User: The target is an SRPBCC domain-containing protein from a Bacteroidota bacterium, and the binder is a 64-residue minibinder.

Target: MPTIEQTYEMNATPEEVFEALVNADIIQDWSNDEAKMGSEVGAAFSLWGGQMFGTNLEVVKNKKLVQEWCYDQWEKPSKVTFTIKTKGKKTIVDLLHEEVPEKSVNSISDGWDAYYLGAIKKMFEEKK

Starting design: DEPDEAMLRRLKGRLRGAEWLLAILDDDGDENDEAYQALQAYIRYLRREIRRYERRIRRERRRQ

Structure prediction before any mutation:
């Protein structure tokens, strides 16, 4: 099964980036839809009205978030890792999305930029 | 007005998530899947509602 790797440079602090990943109110700002999310290991999350959902597997505040991602009709969940680190005044977010169905890899990869991490990046650029 | 514009933003957000999921599911190739068909119907509904609110907002702006 293929792996997606993407890197985003964010004009924000690691704390602001982490909050954009786990704070439901901030998620609703950049996703424009209802979200359920938290920062506890084992917490269930739900995005875009439950169209995407899963569970937090590992949480290191301001540094790392690992999630199990589910789609209603998929037989197997996939694994998503966000790694947050600094580069000068900017924050770098590395996305690792593992166990991605080969058929869907391009659609999933494009969506991360169009609707998720790209949307978060745009949010931070517009707030400046 | 702000309520109609807020609703339009929510509808567009929901549509974006649904479109991402549909693209993912479409690659899996089971067009007879009940969830796939329900998602398609939901997307058609969202597009109709978006057009409805866009027309409503345009009419109100012409009156002002």
């Amino acid at each position: 099964m293929p792996t997606i790797e993407q890197t985003y440079e964010m004009n924000a602090t690691p704390e602001e980036v982490f909050e954009a990943l786990v704070n439901a109110d901030i998620i609703q700002d950049w996703s424009n839809d209802e979200a359920k999310m938290g920062s506890e290991v084992g917490a269930a999350f739900s995005l875009w009205g439950g169209q995407m959902f899963g569970t937090n597997l590992e949480v290191v505040k301001n540094k790392k978030l690992v999630q199990e991602w589910c789609y209603d009709q998929w037989e197997k969940p996939s694994k998503v890792t966000f790694t947050i680190k600094t580069k000068g005044k900017k924050t770098i977010v590395d996305l690792l999305h593992e166990e991605v169905p080969e058929k869907s890899v391009n659609s999933i990869s494009d969506g991360w930029d169009a609707y998720y991490l790209g949307a978060i990046k745009k949010m931070f650029e517009e707030k400046k | 007005d702000e309520p109609d514009e807020a609703m339009l933003r929510r509808l567009k957000g929901r549509l974006r998530g649904a479109e991402w999921l549909l693209a993912i599911l479409d690659d899996d190739g089971d067009e007879n899947d009940e969830a796939y068909q329900a998602l398609q119907a939901y997307i058609r509904y969202l597009r109709r509602e978006i057009r409805r609110y866009e027309r409503r907002i345009r009419r109100e702006r012409r009156r002002q």

How does the design sit?

Advisor: All structures and binding changes here are computational predictions, not observations. The binder lays its first helix against the target. Its W20 nestles among target W48, M52, I108, G111, W112 and Y115, while its L21 and I24 rest on target Y71. Polar contacts from binder G13, R14, D27 and D28 flank this hydrophobic center.

User: The first round tries R14→Q. What happens?

Advisor: Binder R14 lies against target W48 and forms a salt bridge with target D33. The mutant is predicted to bind worse. Its placement is uncertain, but neutral glutamine cannot keep the charge pairing, a likely cause.

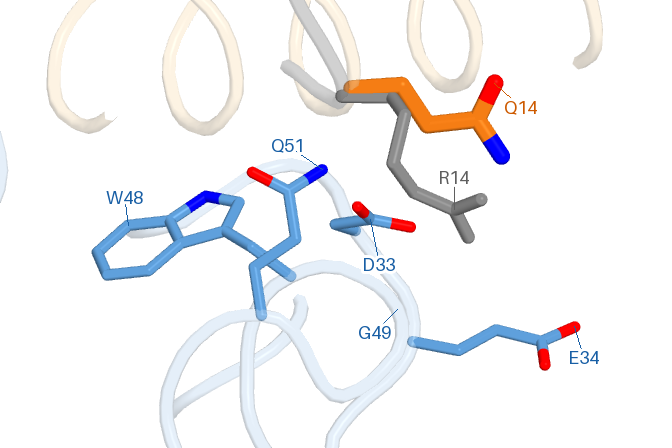
R14→Q near target D33, E34 and W48, with the old side chain gray, the new one orange and target residues blue. The close-ups each come from a single predicted structure, whose polar contacts are dashed; a bond that most other predictions lack is treated as absent in the text.

User: What about G13→D?

Advisor: Binder G13 hydrogen-bonds through its backbone to target W48. Predicted binding is worse, and no reliable pose emerges. Aspartate may crowd this close approach or repel target D33.

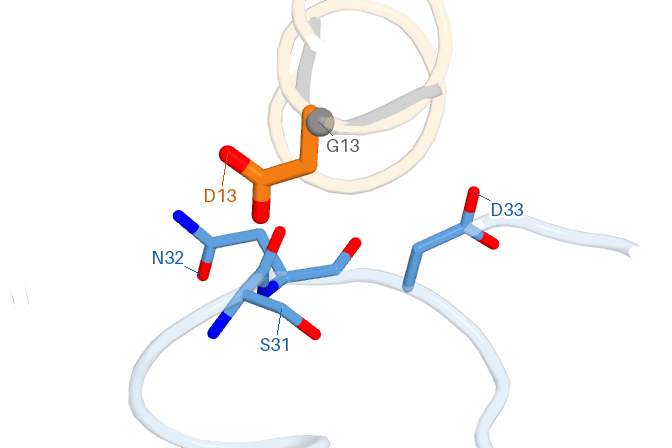
G13→D laid onto the earlier design's pose, near target S31, N32 and D33.

User: And E19→A?

Advisor: Binder E19 only grazes target Y115. Predicted binding is about the same, so the starting design remains the running best. Alanine also grazes Y115, and a salt bridge appears between binder R10 and target E34 without evident benefit.

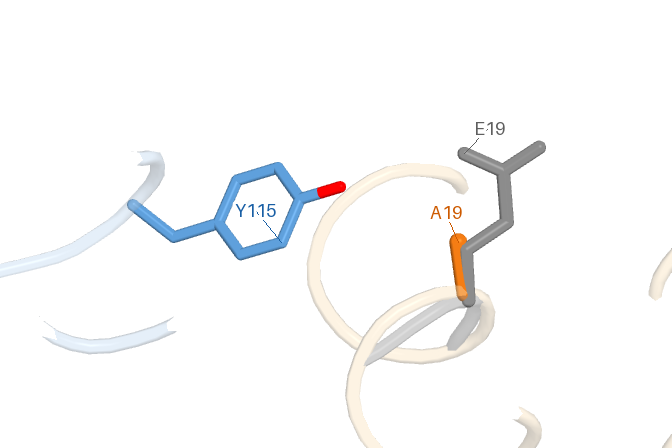
E19→A beside target Y115.

User: What does E19→R do?

Advisor: This reverses the charge beside target Y115, and the design is predicted to bind about as well. Arginine just brushes the ring too, suggesting that this position is peripheral.

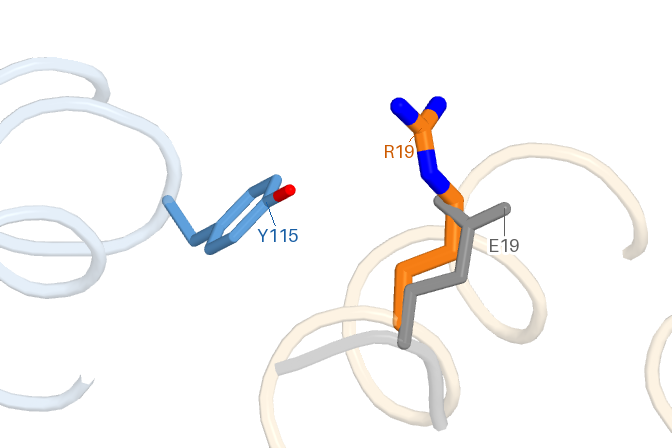
E19→R beside target Y115.

User: How does R10→E fare?

Advisor: Binder R10 lightly touches target N32. With glutamate, the design is predicted to bind worse. The pose is unresolved, though repulsion from target D33 and E34 is plausible.

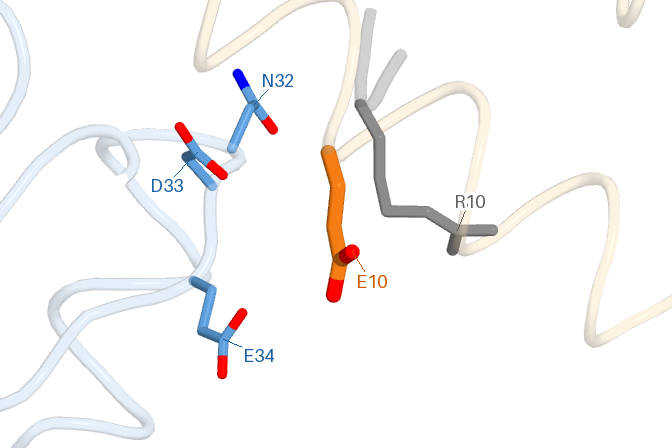
R10→E near target N32, D33 and E34.

User: And L39→V?

Advisor: L39, on the binder's second helix, skims target Q51. Predicted binding hardly moves. Valine makes no lasting target contact, so that touch seems dispensable. Binder R10 again pairs with target E34.

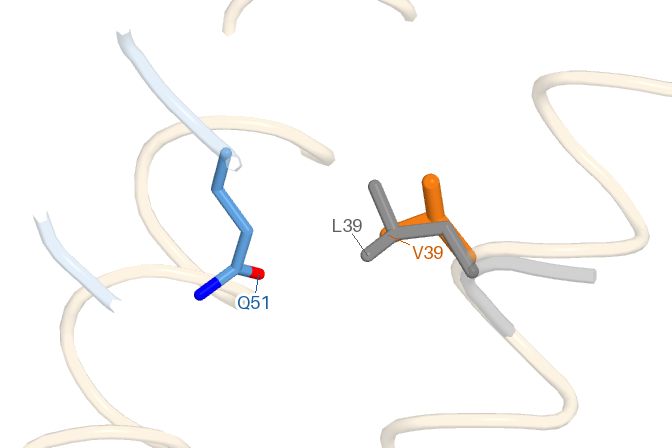
L39→V near target Q51.

User: What comes of A18→T?

Advisor: Binder A18 just reaches target Q51. The mutant is predicted to bind far better and becomes the running best. Threonine hydrogen-bonds to Q51, so the gain probably comes from giving that amide a well-placed hydroxyl partner.

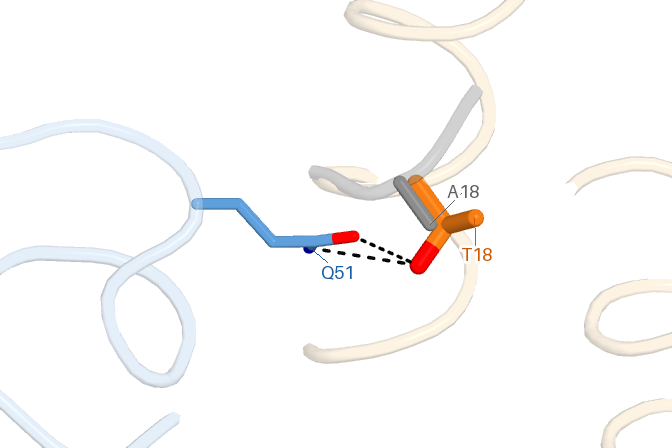
A18→T beside target Q51.

User: What about G17→S?

Advisor: Binder G17 sits in light contact with target W48, Q51 and M52. Predicted binding is far worse. Serine presses on W48 and hydrogen-bonds to Q51, but binder G13 loses its bond to W48, and binder W20 loses a contact with target Y116. Even a small side chain seems to disturb the helix's seating.

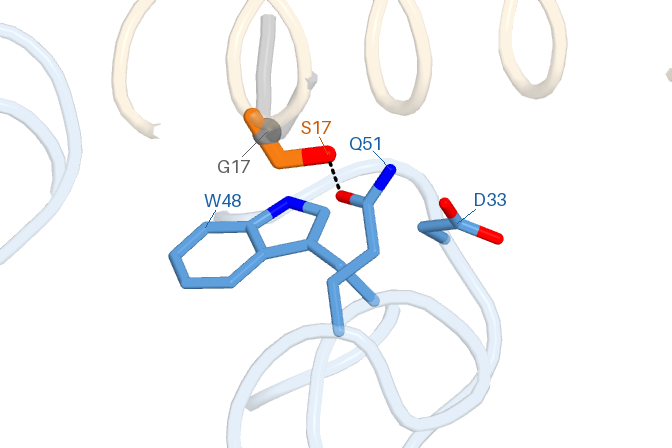
G17→S near target D33, W48 and Q51.

User: And G17→T?

Advisor: Replacing the same glycine, by target W48, Q51 and M52, this too is predicted to bind worse. Threonine leans on W48, while binder G13, T18 and W20 lose their links to target W48, Q51 and M52, respectively. Crowding fits both mutations, though the contacts don't explain why the smaller serine costs more.

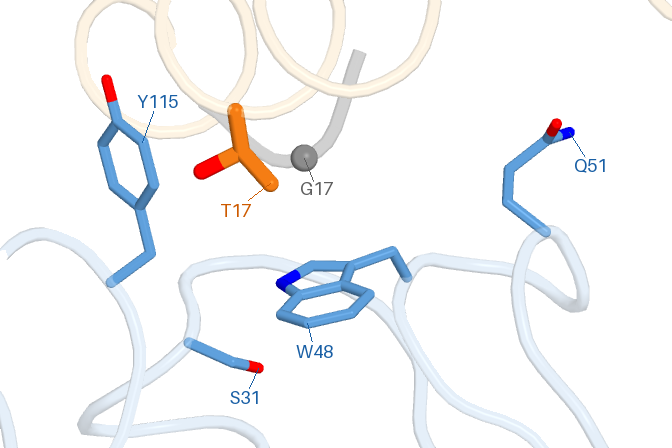
G17→T near target W48, Q51 and Y115.

User: How about D27→T?

Advisor: Binder D27 rests on target K103 and S104 and hydrogen-bonds to target S107. Little changes in predicted binding, and D27 stays. Threonine keeps only a faint touch on S104, so these bonds may be worth little more than bonds to water.

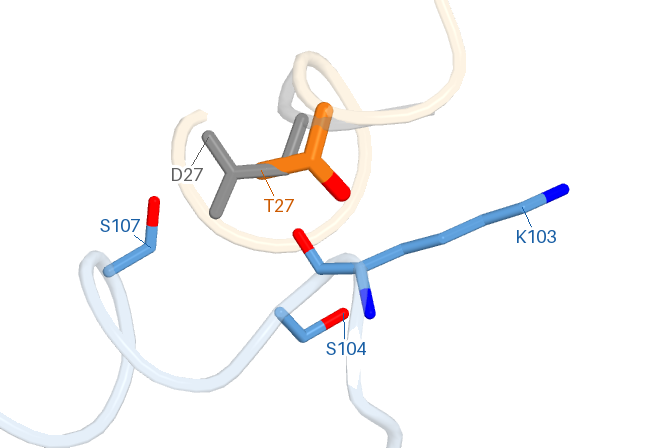
D27→T near target K103, S104 and S107.

User: What happens with R14→A?

Advisor: Binder R14 still pairs with target D33 and covers target W48. The alanine version is predicted to bind far worse. It has no dependable pose, but losing both the charge and the long side chain probably removes an anchor.

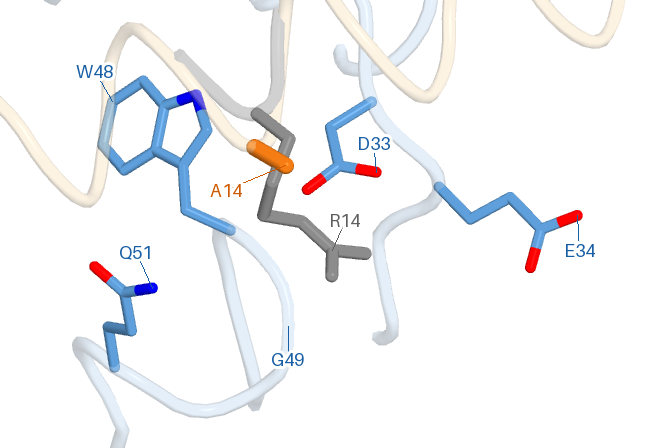
R14→A near target D33, E34 and W48.

User: And R16→N?

Advisor: Binder R16 lies on target Y115 and hydrogen-bonds to the backbone of target A114. This design is predicted to bind better and takes over as the running best. Asparagine keeps the Y115 contact without the hydrogen bond. The contacts don't account for the gain, though a shorter side chain may cost less to hold still.

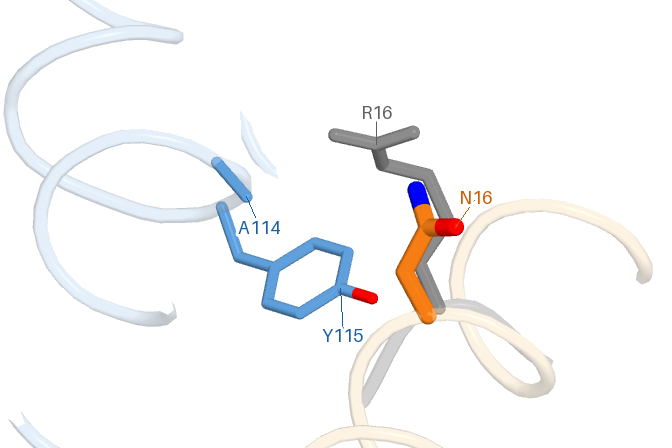
R16→N near target A114 and Y115.

User: What does the binder's E34→P do?

Advisor: This second-helix glutamate has no stable contact with the target. Predicted binding is essentially level, so it is retained. Proline makes none either. Binder R10 loses a hydrogen bond to the backbone of target N32, and binder L25 leaves target Y71, suggesting that both contacts are minor.

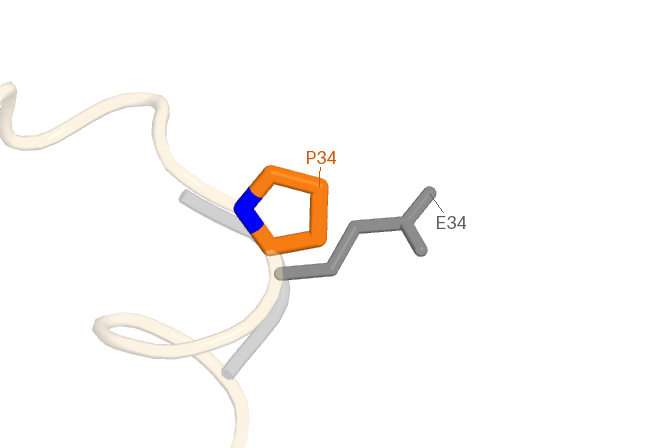
Binder E34→P, with no target residue close enough to draw.

User: This round combines K12→Q, D26→R, D28→L and Y45→W. How does it go?

Advisor: Binder D28 brushes target Y71 and K103, while the other three have no persistent target contact. The combination is predicted to bind better, and all four enter the running best. Binder L28 settles against target P101 and S104, the other three still make no lasting contact, and binder L25 leaves target Y71. Leucine on proline is a plausible hydrophobic gain, but no single mutation can be credited.

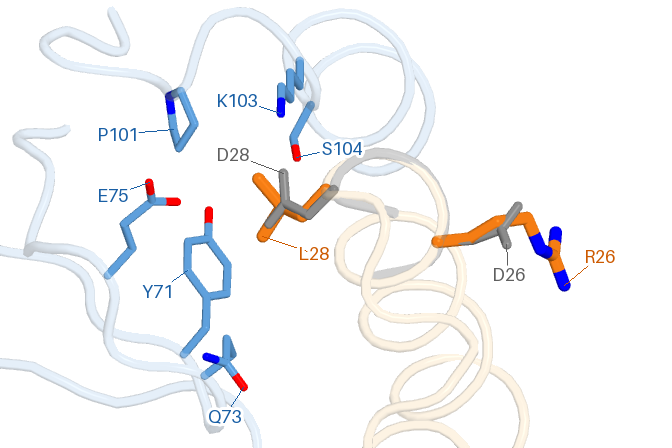
D28→L and D26→R, with target residues including Y71, E75, P101 and S104.

User: What about R10→H, W20→Q, I24→L and D27→Q together?

Advisor: Binder R10 touches target D33, and binder W20 fills the hydrophobic pocket. Binder I24 lies on target Y71 and I108, its backbone bonded to target S104, while binder D27 contacts S104 and S107. Predicted binding is far worse, with no trustworthy pose. Trading the buried tryptophan for polar glutamine is the main suspect, although the effects cannot be separated.

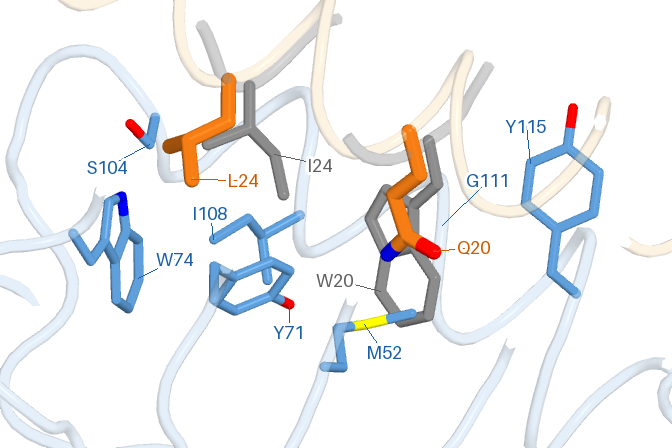
W20→Q and I24→L, with target residues including M52, Y71, I108 and Y115.

User: And L39→T?

Advisor: Binder L39 still skims target Q51. The mutant is predicted to bind about equally well and is not kept. Like valine, threonine has no steady hold on the target. Binder R10 gains a salt bridge to target E34, and binder A23 a backbone hydrogen bond to target S107, with no clear payoff.

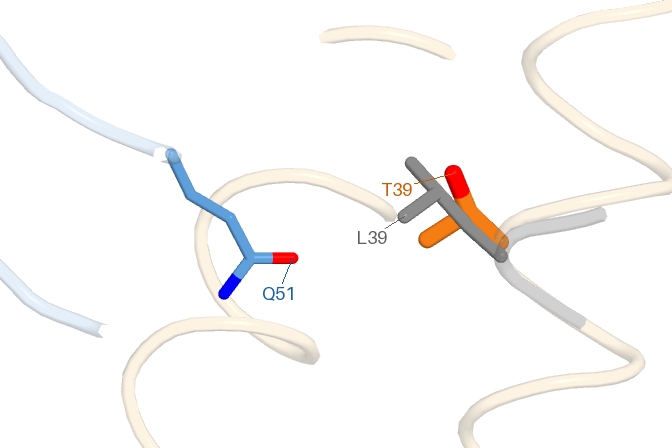
L39→T near target Q51.

User: Which design is best overall?

Advisor: The one carrying A18→T, R16→N, K12→Q, D26→R, D28→L and Y45→W. It is predicted to bind far better than the start, with a confidently modelled interface.

Final design: DEPDEAMLRRLQGRLNGTEWLLAILRDLGDENDEAYQALQAYIRWLRREIRRYERRIRRERRRQ

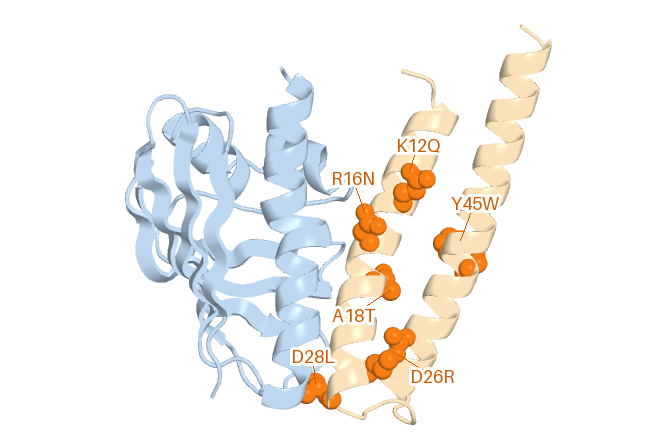
The final complex, with the target pale blue, the binder pale orange and side chains that differ from the start as orange spheres.

User: What does this target want from a binder?

Advisor: The predictions favor a closely seated helix with a hydrophobic center. Binder W20 fills the pocket by target W48, M52 and W112, while binder L21 and I24 cover target Y71, though none of the three is varied alone. Around them, the favored binder residues are arginine at 14 for target D33, threonine at 18 for target Q51, and asparagine over arginine at 16 by target Y115. Leucine at 28 may help against target P101. Binder positions 19, 27, 34 and 39 tolerate the single mutations tried.

The predictions argue against losing binder R14, placing acids at binder positions 10 or 13 near the target's acidic loop, and probably making position 20 small and polar. They also favor keeping glycine at 13 and 17, where the helix appears to need room to lie close to target W48.